A nanobody against ribosomal protein bS6

The binder covers a face of small ribosomal subunit protein bS6 from Enterobacterales that is built from β-strands and their adjoining loops. This surface mixes aromatic and aliphatic side chains with charged groups and exposed backbone.

Target sequence: MRHYEIIFMVHTDQSEQVSKIIEHYTTIIKKNSGYVHRLEDWGRRQLAYPIKKLHKAHYVLMNIETSTKILEEIIQDLKLNSAILRNMILKIKSAVTEPSPMFKVKEEKNIDNGN

Starting nanobody (VHH): EVQLVESGGGLVQPGGSLRLSCAASGFTSSIYREGWFRQAPGQEREFVALIHVEFGVLDYSDSARGRFTISRDNAKNTVYLQMNSLKPEDTGVYFCAARTYNSGGGGEIKYYWGQGTQVTVSS

Computed backbone of the complex, before any changes:
Amino acid sequence: MRHYEIIFMVHTDQSEQVSKIIEHYTTIIKKNSGYVHRLEDWGRRQLAYPIKKLHKAHYVLMNIETSTKILEEIIQDLKLNSAILRNMILKIKSAVTEPSPMFKVKEEKNIDNGN
Amino acid sequence: EVQLVESGGGLVQPGGSLRLSCAASGFTSSIYREGWFRQAPGQEREFVALIHVEFGVLDYSDSARGRFTISRDNAKNTVYLQMNSLKPEDTGVYFCAARTYNSGGGGEIKYYWGQGTQVTVSS
């Protein structure tokens, strides 16, 4: 079992499919004795430069633990998914369950009554 | 030696503008996230803006959105923060930070901070 960080960007006109895409990969990982240690749906984010004439994309981050074989299957599946603009997969040394205090990586907050 | 060096801070009146620069040198690993944080005296360091270098995805704090723009010159390995409509509450030390990835070895992620540049917004 290895640790990975997966980042993928979805066409904004396909944002309603994002939860299905996430469920698809989560199911593959869990069915093969893996773990999803962190999942962040960042929603639509502005791009520094246009990609296929899009100025925004739906951005998702996953930190997972899975076998090399299952990772290769996920890579091929991502390449074939027409809703996916770009992806990046990084092999990392250890599980990431919380964002670094130095970088804010979460967008949505459902409930926060801090003040 | 790995270095992040901020510049462009200074004293400015409310409503004014500043452009911060962060030059990165000595990196053998890929920088894939870069950003700006700020710290007022007696307060915790807070997120301002970031760019995901490989994807060009931008993120801003609520206080920065609409007033600040992060950008990157990949050829110069330099990230910028254009700050407009500055307010007294923007006063603080602005730090550049980088998150790197080394595909060699175990796929190591490291974090680096610059020394900071002072921004003061007052009449």
């Amino acid at each position: 079992m290895r640790h990975y960080e997966i980042i993928f960007m979805v066409h904004t006109d396909q944002s309603e499919q994002v939860s299905k895409i996430i469920e698809h990969y989560t199911t593959i990982i869990k069915k093969n004795s893996g773990y999803v240690h962190r999942l962040e749906d960042w929603g639509r984010r502005q791009l520094a430069y246009p990609i296929k004439k899009l100025h925004k994309a739906h951005y998702v981050l996953m930190n997972i633990e899975t076998s090399t074989k299952i990772l290769e299957e996920i890579i091929q599946d991502l390449k074939l998914n027409s809703a996916i603009l770009r992806n990046m997969i990084l092999k990392i040394k250890s599980a990431v369950t919380e964002p670094s205090p130095m970088f804010k990586v979460k967008e949505e907050k459902n409930i926060d009554n801090g003040n | 030696e790995v270095q992040l060096v901020e510049s462009g801070g200074g004293l400015v009146q409310p409503g004014g503008s500043l452009r911060l620069s962060c030059a990165a040198s000595g990196f053998t690993s890929s920088i894939y996230r870069e950003g700006w944080f700020r710290q007022a005296p007696g307060q915790e360091r807070e997120f301002v803006a970031l760019i995901h270098v490989e994807f060009g995805v931008l993120d801003y704090s609520d206080s920065a959105r609409g007033r600040f723009t992060i950008s990157r010159d990949n050829a110069k390995n330099t990230v910028y923060l254009q700050m407009n409509s500055l307010k007294p509450e923007d006063t603080g030390v602005y730090f550049c930070a980088a998150r790197t990835y080394n595909s060699g070895g175990g796929g190591e992620i490291k974090y680096y901070w610059g020394q900071g540049t002072q921004v003061t917004v007052s009449s």

Nothing here is measured: the structures and all effects on binding are a model's predictions. Residues are numbered sequentially along each chain, not by an antibody scheme. Swaps are always in the binder, and each round modifies the running best, initially the starting design.

1. R33→K/G56→L/V57→W/Y101→Q alters all three CDR loops. R33 grazes the target, G56 forms a backbone hydrogen bond with target A48, V57 rests against target M9, R45 and Y59, and Y101 engages target L90 and K91. The way I see it, the set is a predicted loss for binding. No reliable pose emerges, so contacts cannot identify the cause.

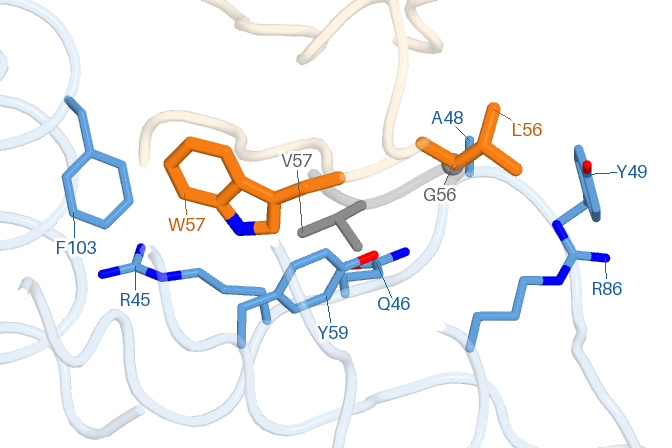
V57→W and G56→L near target R45, A48, Y49 and Y59, with old side chains gray, new ones orange and target residues blue. These views use one predicted model apiece and draw its polar contacts as dashes; the discussion ignores those that don't recur across predictions.

2. E54→M/I109→L replaces a CDR2 glutamate lying against target M88 and a CDR3 isoleucine touching target I92. Scoring the pair suggests poorer predicted binding. The model cannot place this variant with confidence, and either swap could be responsible.

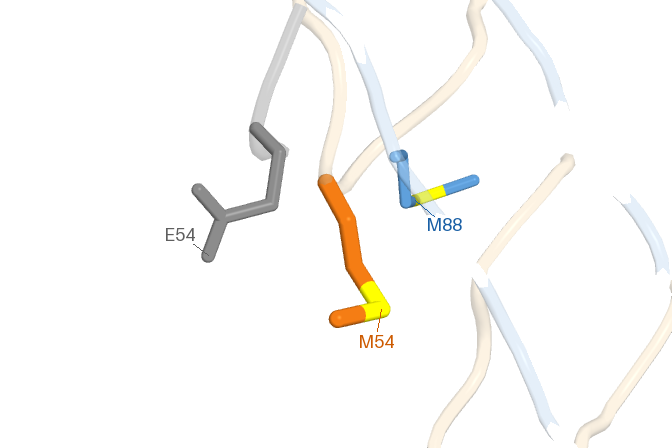
E54→M beside target M88.

3. R33→E/E54→M/D59→N/N102→D redistributes charge. In CDR1, R33 lightly brushes a patch including target E5 and W42; E54 touches target M88, D59 forms a salt bridge with target R45, and N102 in CDR3 has no steady partner. It seems that this variant binds more strongly than the running best in the model, and all four swaps are carried forward. Binder N59 hydrogen-bonds to target R45 and adds packing against W42, while the other new residues make little or no contact. A neutral amide may suit this partly aromatic site, although no swap is isolated. The reappearance of E54→M casts suspicion on I109→L in round 2.

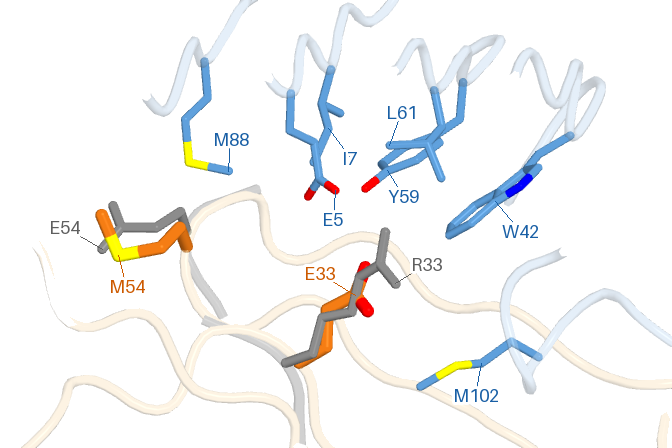
R33→E and E54→M with target E5, W42, Y59, M88 and M102.

4. L50→D/V57→W/N59→Y/G106→Y introduces an acid and three rings. In CDR2, L50 contacts target W42 and M102, and V57 and N59 both meet target R45; G106 in CDR3 skims target K91 to K93. The combination probably impairs binding severely, as modelled. There is no dependable pose, but a charge against nonpolar groups and crowding by the rings are plausible causes.

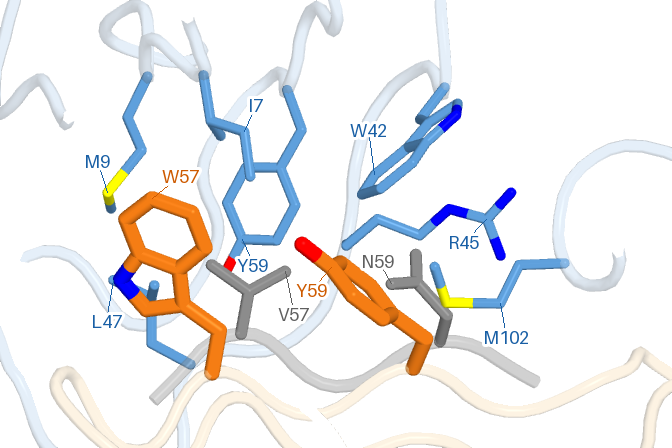
V57→W and N59→Y among target M9, W42, R45 and Y59.

5. L50→M/G56→A changes the leucine against target W42 and M102 and the glycine bonded to target A48. I read the pair as a large predicted gain for binding, and it becomes the running best. Binder M50 keeps both partners, while A56 retains the backbone bond and adds contact with target Y49. Binder M54 also gains a backbone hydrogen bond to target R86, and binder N59 bonds to the backbone of target M102. The added methyl and flexible methionine may together seat CDR2 more snugly.

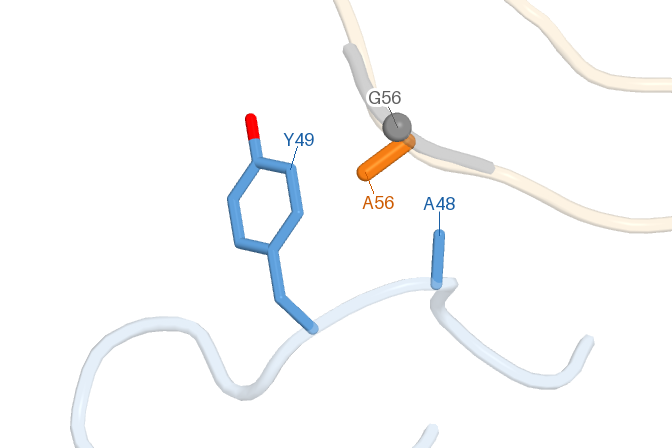
G56→A beside target A48 and Y49.

6. R99→H/G106→Q acts on CDR3. R99 forms a salt bridge with target E5, despite lying near the like-charged target R38, and G106 pairs backbone to backbone with target K93. Scoring these swaps suggests much poorer predicted binding. The pose is unresolved; histidine may be too short and weakly charged for the bridge, or the loop may need glycine's flexibility.

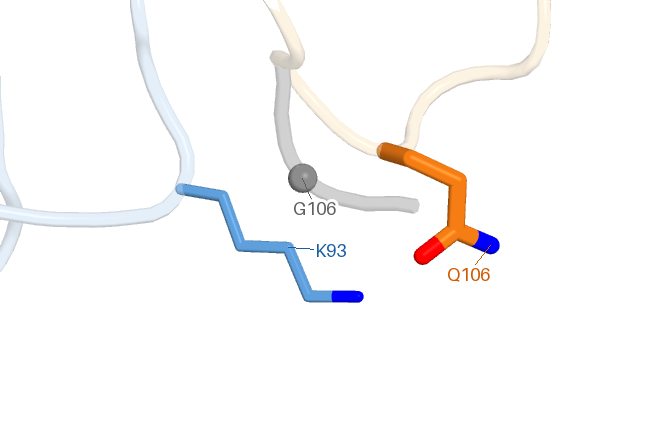
G106→Q beside target K93.

7. E33→F/H52→W/A56→M/G106→D enlarges four residues. E33 makes only glancing contacts, H52 leans on target Y59, A56 meets target A48 and Y49, and G106 bonds to target K93. The modelled variant seems to bind far less strongly than the running best. Excess bulk in CDR2 is a possible reason, with no trustworthy structure to confirm it.

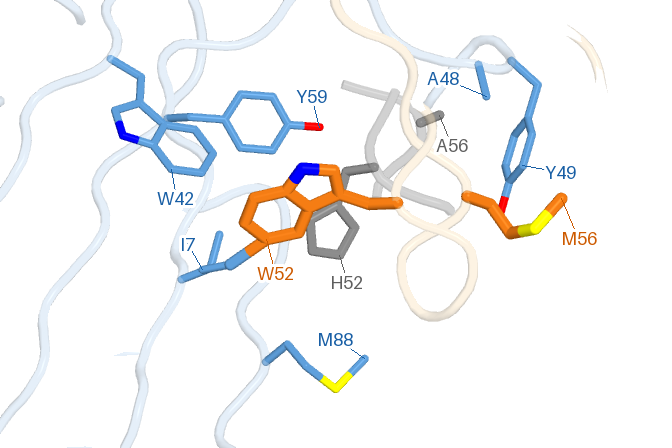
A56→M and H52→W near target A48, Y49, Y59 and M88.

8. E33→Y/V57→L/L58→I/G107→P involves two backbone links: L58 bonds to target Q46 while covering L47 and A48, and G107 bonds to target K93. V57 sits against target M9, W42, R45 and Y59, and E33 is peripheral. By prediction, the set probably impairs binding greatly. The binder shifts, with L57 reaching target M102, I58 losing steady contact and P107 lacking the bond to target K93. Proline has no amide hydrogen to donate and restricts the backbone, which may help dislodge the loop.

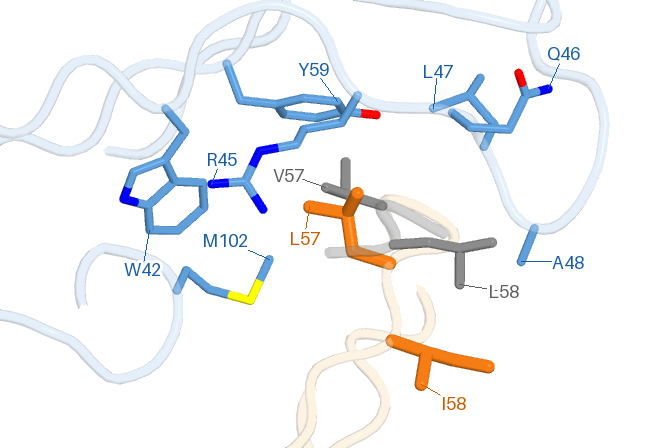
V57→L and L58→I with target W42, R45, Q46, A48 and M102.

9. M54→V/N59→D/G106→D/G107→P changes four hydrogen-bonding residues. M54 bonds to target R86, N59 to target R45 and M102, and both glycines to target K93. As I see it, this is a heavy predicted loss for binding. The model settles on no convincing complex, perhaps because the glycine pair permits a backbone shape that its replacements cannot adopt.

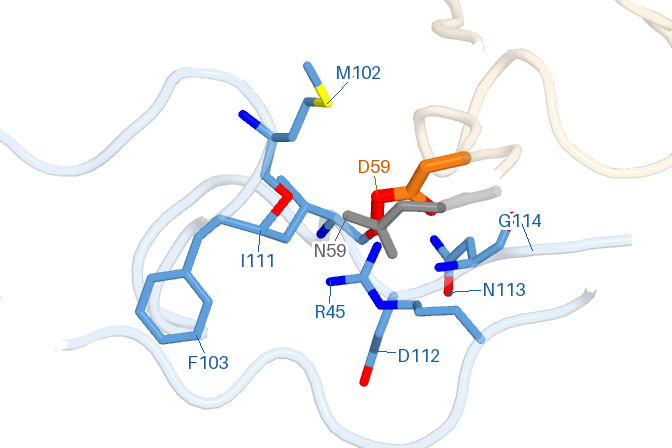
N59→D near target R45, M102 and F103.

10. Y32→F/F55→Y/A56→K/I109→R removes one hydroxyl, adds another and introduces two positive charges. Y32 bonds to target E5 and touches M88 and L90; F55 nestles among target I7, M9 and R86 to M88; A56 and I109 touch target Y49 and I92, respectively. Scoring points to much poorer computed binding. Placement is uncertain, but polar groups may be costly at the three formerly nonpolar positions.

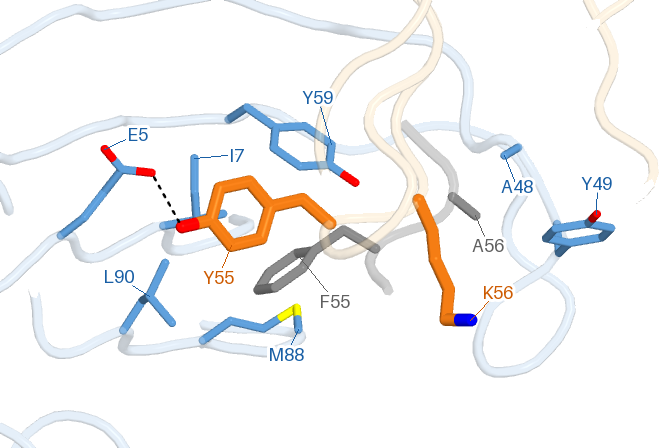
F55→Y and A56→K among target I7, A48, Y49 and M88.

11. Y32→I/E33→F/A56→Y/G106→W replaces the CDR1 tyrosine bonded to target E5, its lightly engaged neighbour, and the small residues at target Y49 and K93. This variant appears, in the model, to bind far more weakly than the running best. No firm pose results, and rings may simply be too large for binder positions 56 and 106.

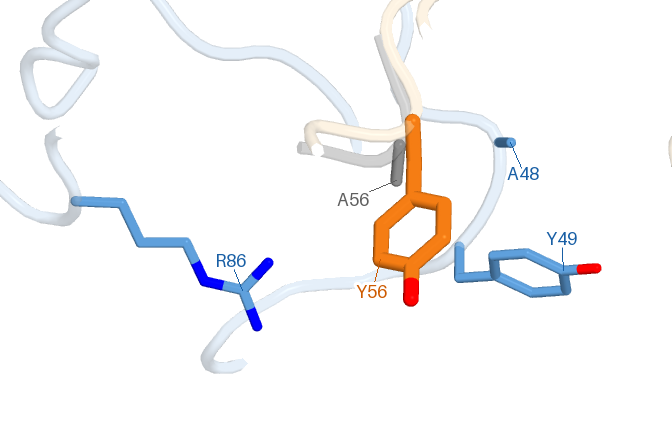
A56→Y with target A48, Y49 and R86.

12. M54→F/L58→N changes the methionine at target R86 and M88 and the leucine lying along target Q46 to A48. The pair probably impairs binding sharply, according to the prediction. Binder F54 still touches target M88 but lacks the bond to R86, and binder N58 loses both close packing and its backbone bond. The bonds from binder Y32 and G107 also disappear. Nonpolar packing at position 58 may help hold the backbones together, though the new ring could share the blame.

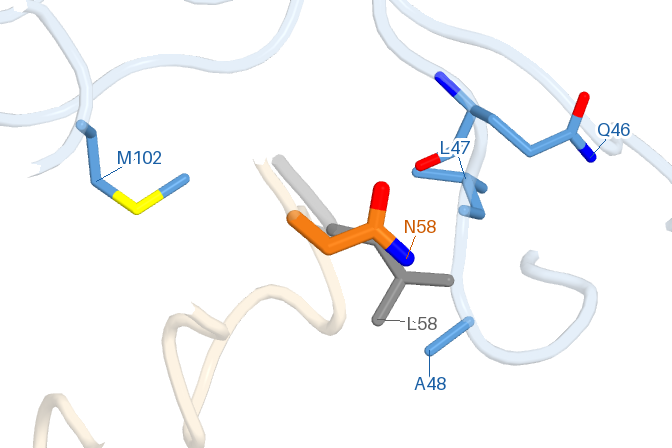
L58→N alongside target Q46, L47 and A48.

13. F55→W/V57→M/L58→Y/G107→Q enlarges three CDR2 residues, whose partners include target I7, R45 and Q46 respectively, and a glycine bonded to target K93. To my eye, the result is a major predicted loss for binding. Without a credible pose, overfilling of the CDR2 site remains a conjecture.

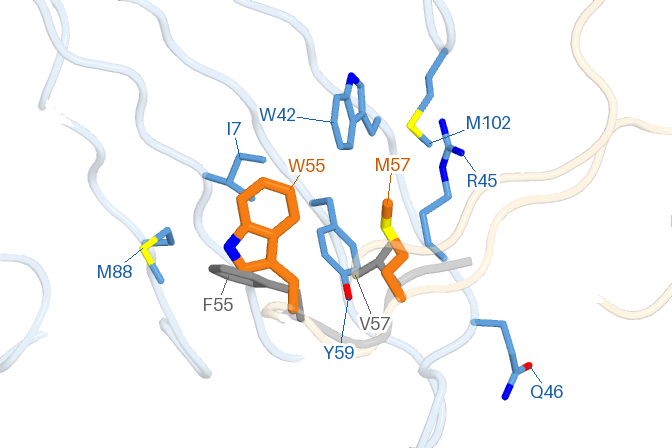
F55→W and V57→M amid target I7, W42, R45, Y59 and M88.

14. Y32→L/E34→M/L58→I/D102→N spans all three loops. Y32 contacts target E5, M88 and L90, E34 grazes target M102, L58 follows target Q46 to A48, and D102 has no regular partner. It seems that the variant's predicted binding is stronger than that of the running best, and all four swaps are kept. Binder L32 holds target M88 and L90 without the bond to E5, which therefore looks dispensable. Binder I58 preserves the bond to target Q46, and binder I51 joins it against target A48. Binder M34 and N102 add no contacts. Adjusted packing or the removal of two negative charges could explain the gain.

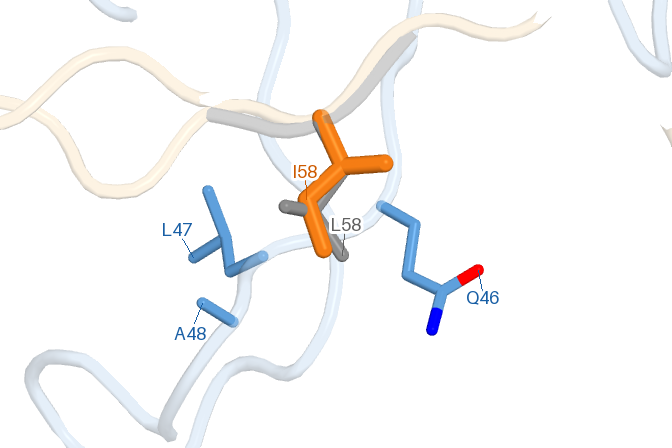
L58→I alongside target Q46, L47 and A48.

15. F55→Y/A56→V/V57→S/G105→I alters three consecutive CDR2 residues and a CDR3 glycine that brushes target K93. F55 occupies the patch around target I7, M9 and M88, A56 meets target A48 and Y49, and V57 contacts target W42, R45 and Y59. Scoring the set suggests far poorer predicted binding. The binder moves: Y55 retains only target M88, V56 loses the backbone bond, and S57 makes only faint contacts. Added polarity and branching probably spoil a close nonpolar fit.

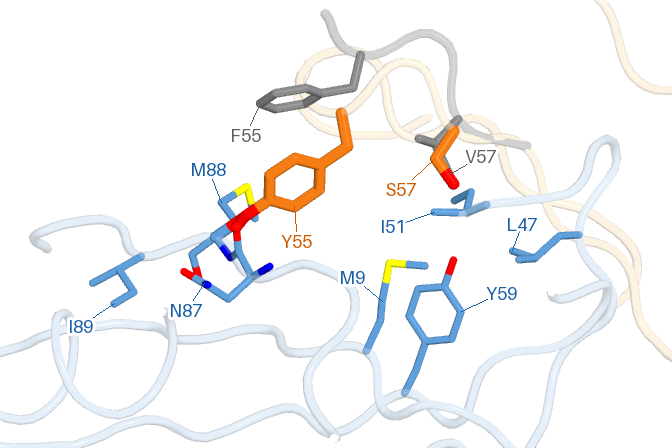
F55→Y and V57→S near target M9, L47, Y59 and M88, with the old binder laid onto the new pose.

16. M54→V/N59→E replaces the methionine whose backbone bonds to target R86 and the asparagine that touches target W42 and bonds to R45 and M102. The pair probably impairs modelled binding substantially. Binder V54 keeps its bond, while E59 forms a salt bridge with target R45 but loses the bond to target M102. Binder D62 also gains a bridge to target K106. Glutamate cannot donate a hydrogen bond as asparagine does, which may outweigh both bridges, although valine's effect is not separated.

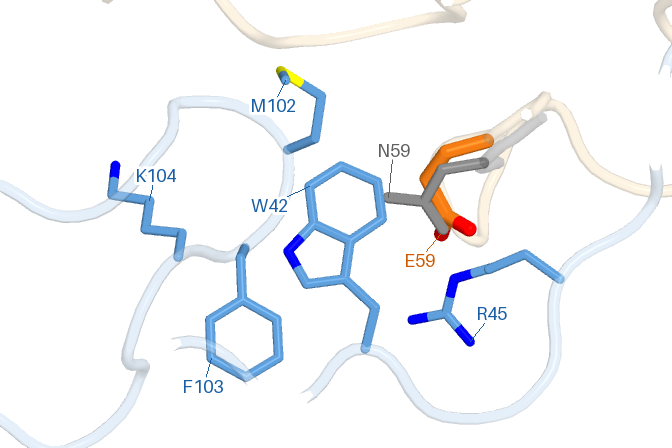
N59→E with target W42, R45 and M102.

The best design overall comes from round 14 and is predicted to bind far better than the start. It carries Y32→L/R33→E/E34→M/L50→M/E54→M/G56→A/L58→I/D59→N, position 102 having returned to asparagine.

Final sequence: EVQLVESGGGLVQPGGSLRLSCAASGFTSSILEMGWFRQAPGQEREFVAMIHVMFAVINYSDSARGRFTISRDNAKNTVYLQMNSLKPEDTGVYFCAARTYNSGGGGEIKYYWGQGTQVTVSS

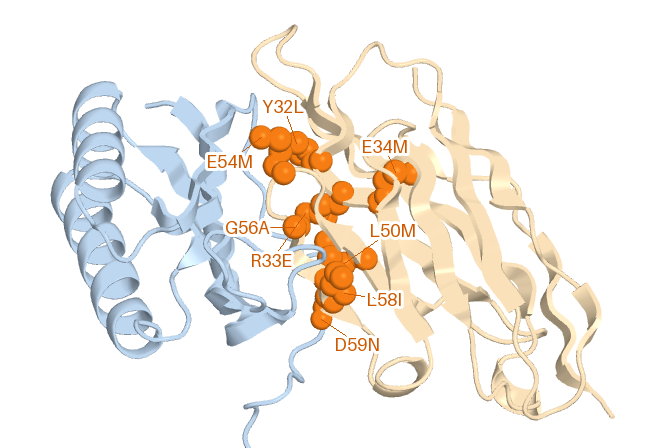
The whole final complex, with the target pale blue, the binder pale orange and side chains that differ from the start as orange spheres.

The predictions favor an interface carried by a closely fitted, mostly nonpolar CDR2. It places phenylalanine at 55 against target I7, M9 and M88, alanine at 56 against target Y49, valine at 57 against target W42, R45 and Y59, and methionine at 50 against target W42 and M102. Leucine or isoleucine at 58 supports backbone pairing with target Q46, and asparagine at 59 links target R45 and M102. Elsewhere, the favored binder has a hydrophobic side chain at 32 over target M88 and L90, arginine at 99 for target E5, glycines at 106 and 107 along target K93, and isoleucine at 109 on target I92.

Disfavored designs have residues larger than alanine at 56, larger or more polar ones at 55 and 57, acids at 59, or replacements for those two glycines. Since every round combines swaps, these are trends across variants, and no single position's contribution is established.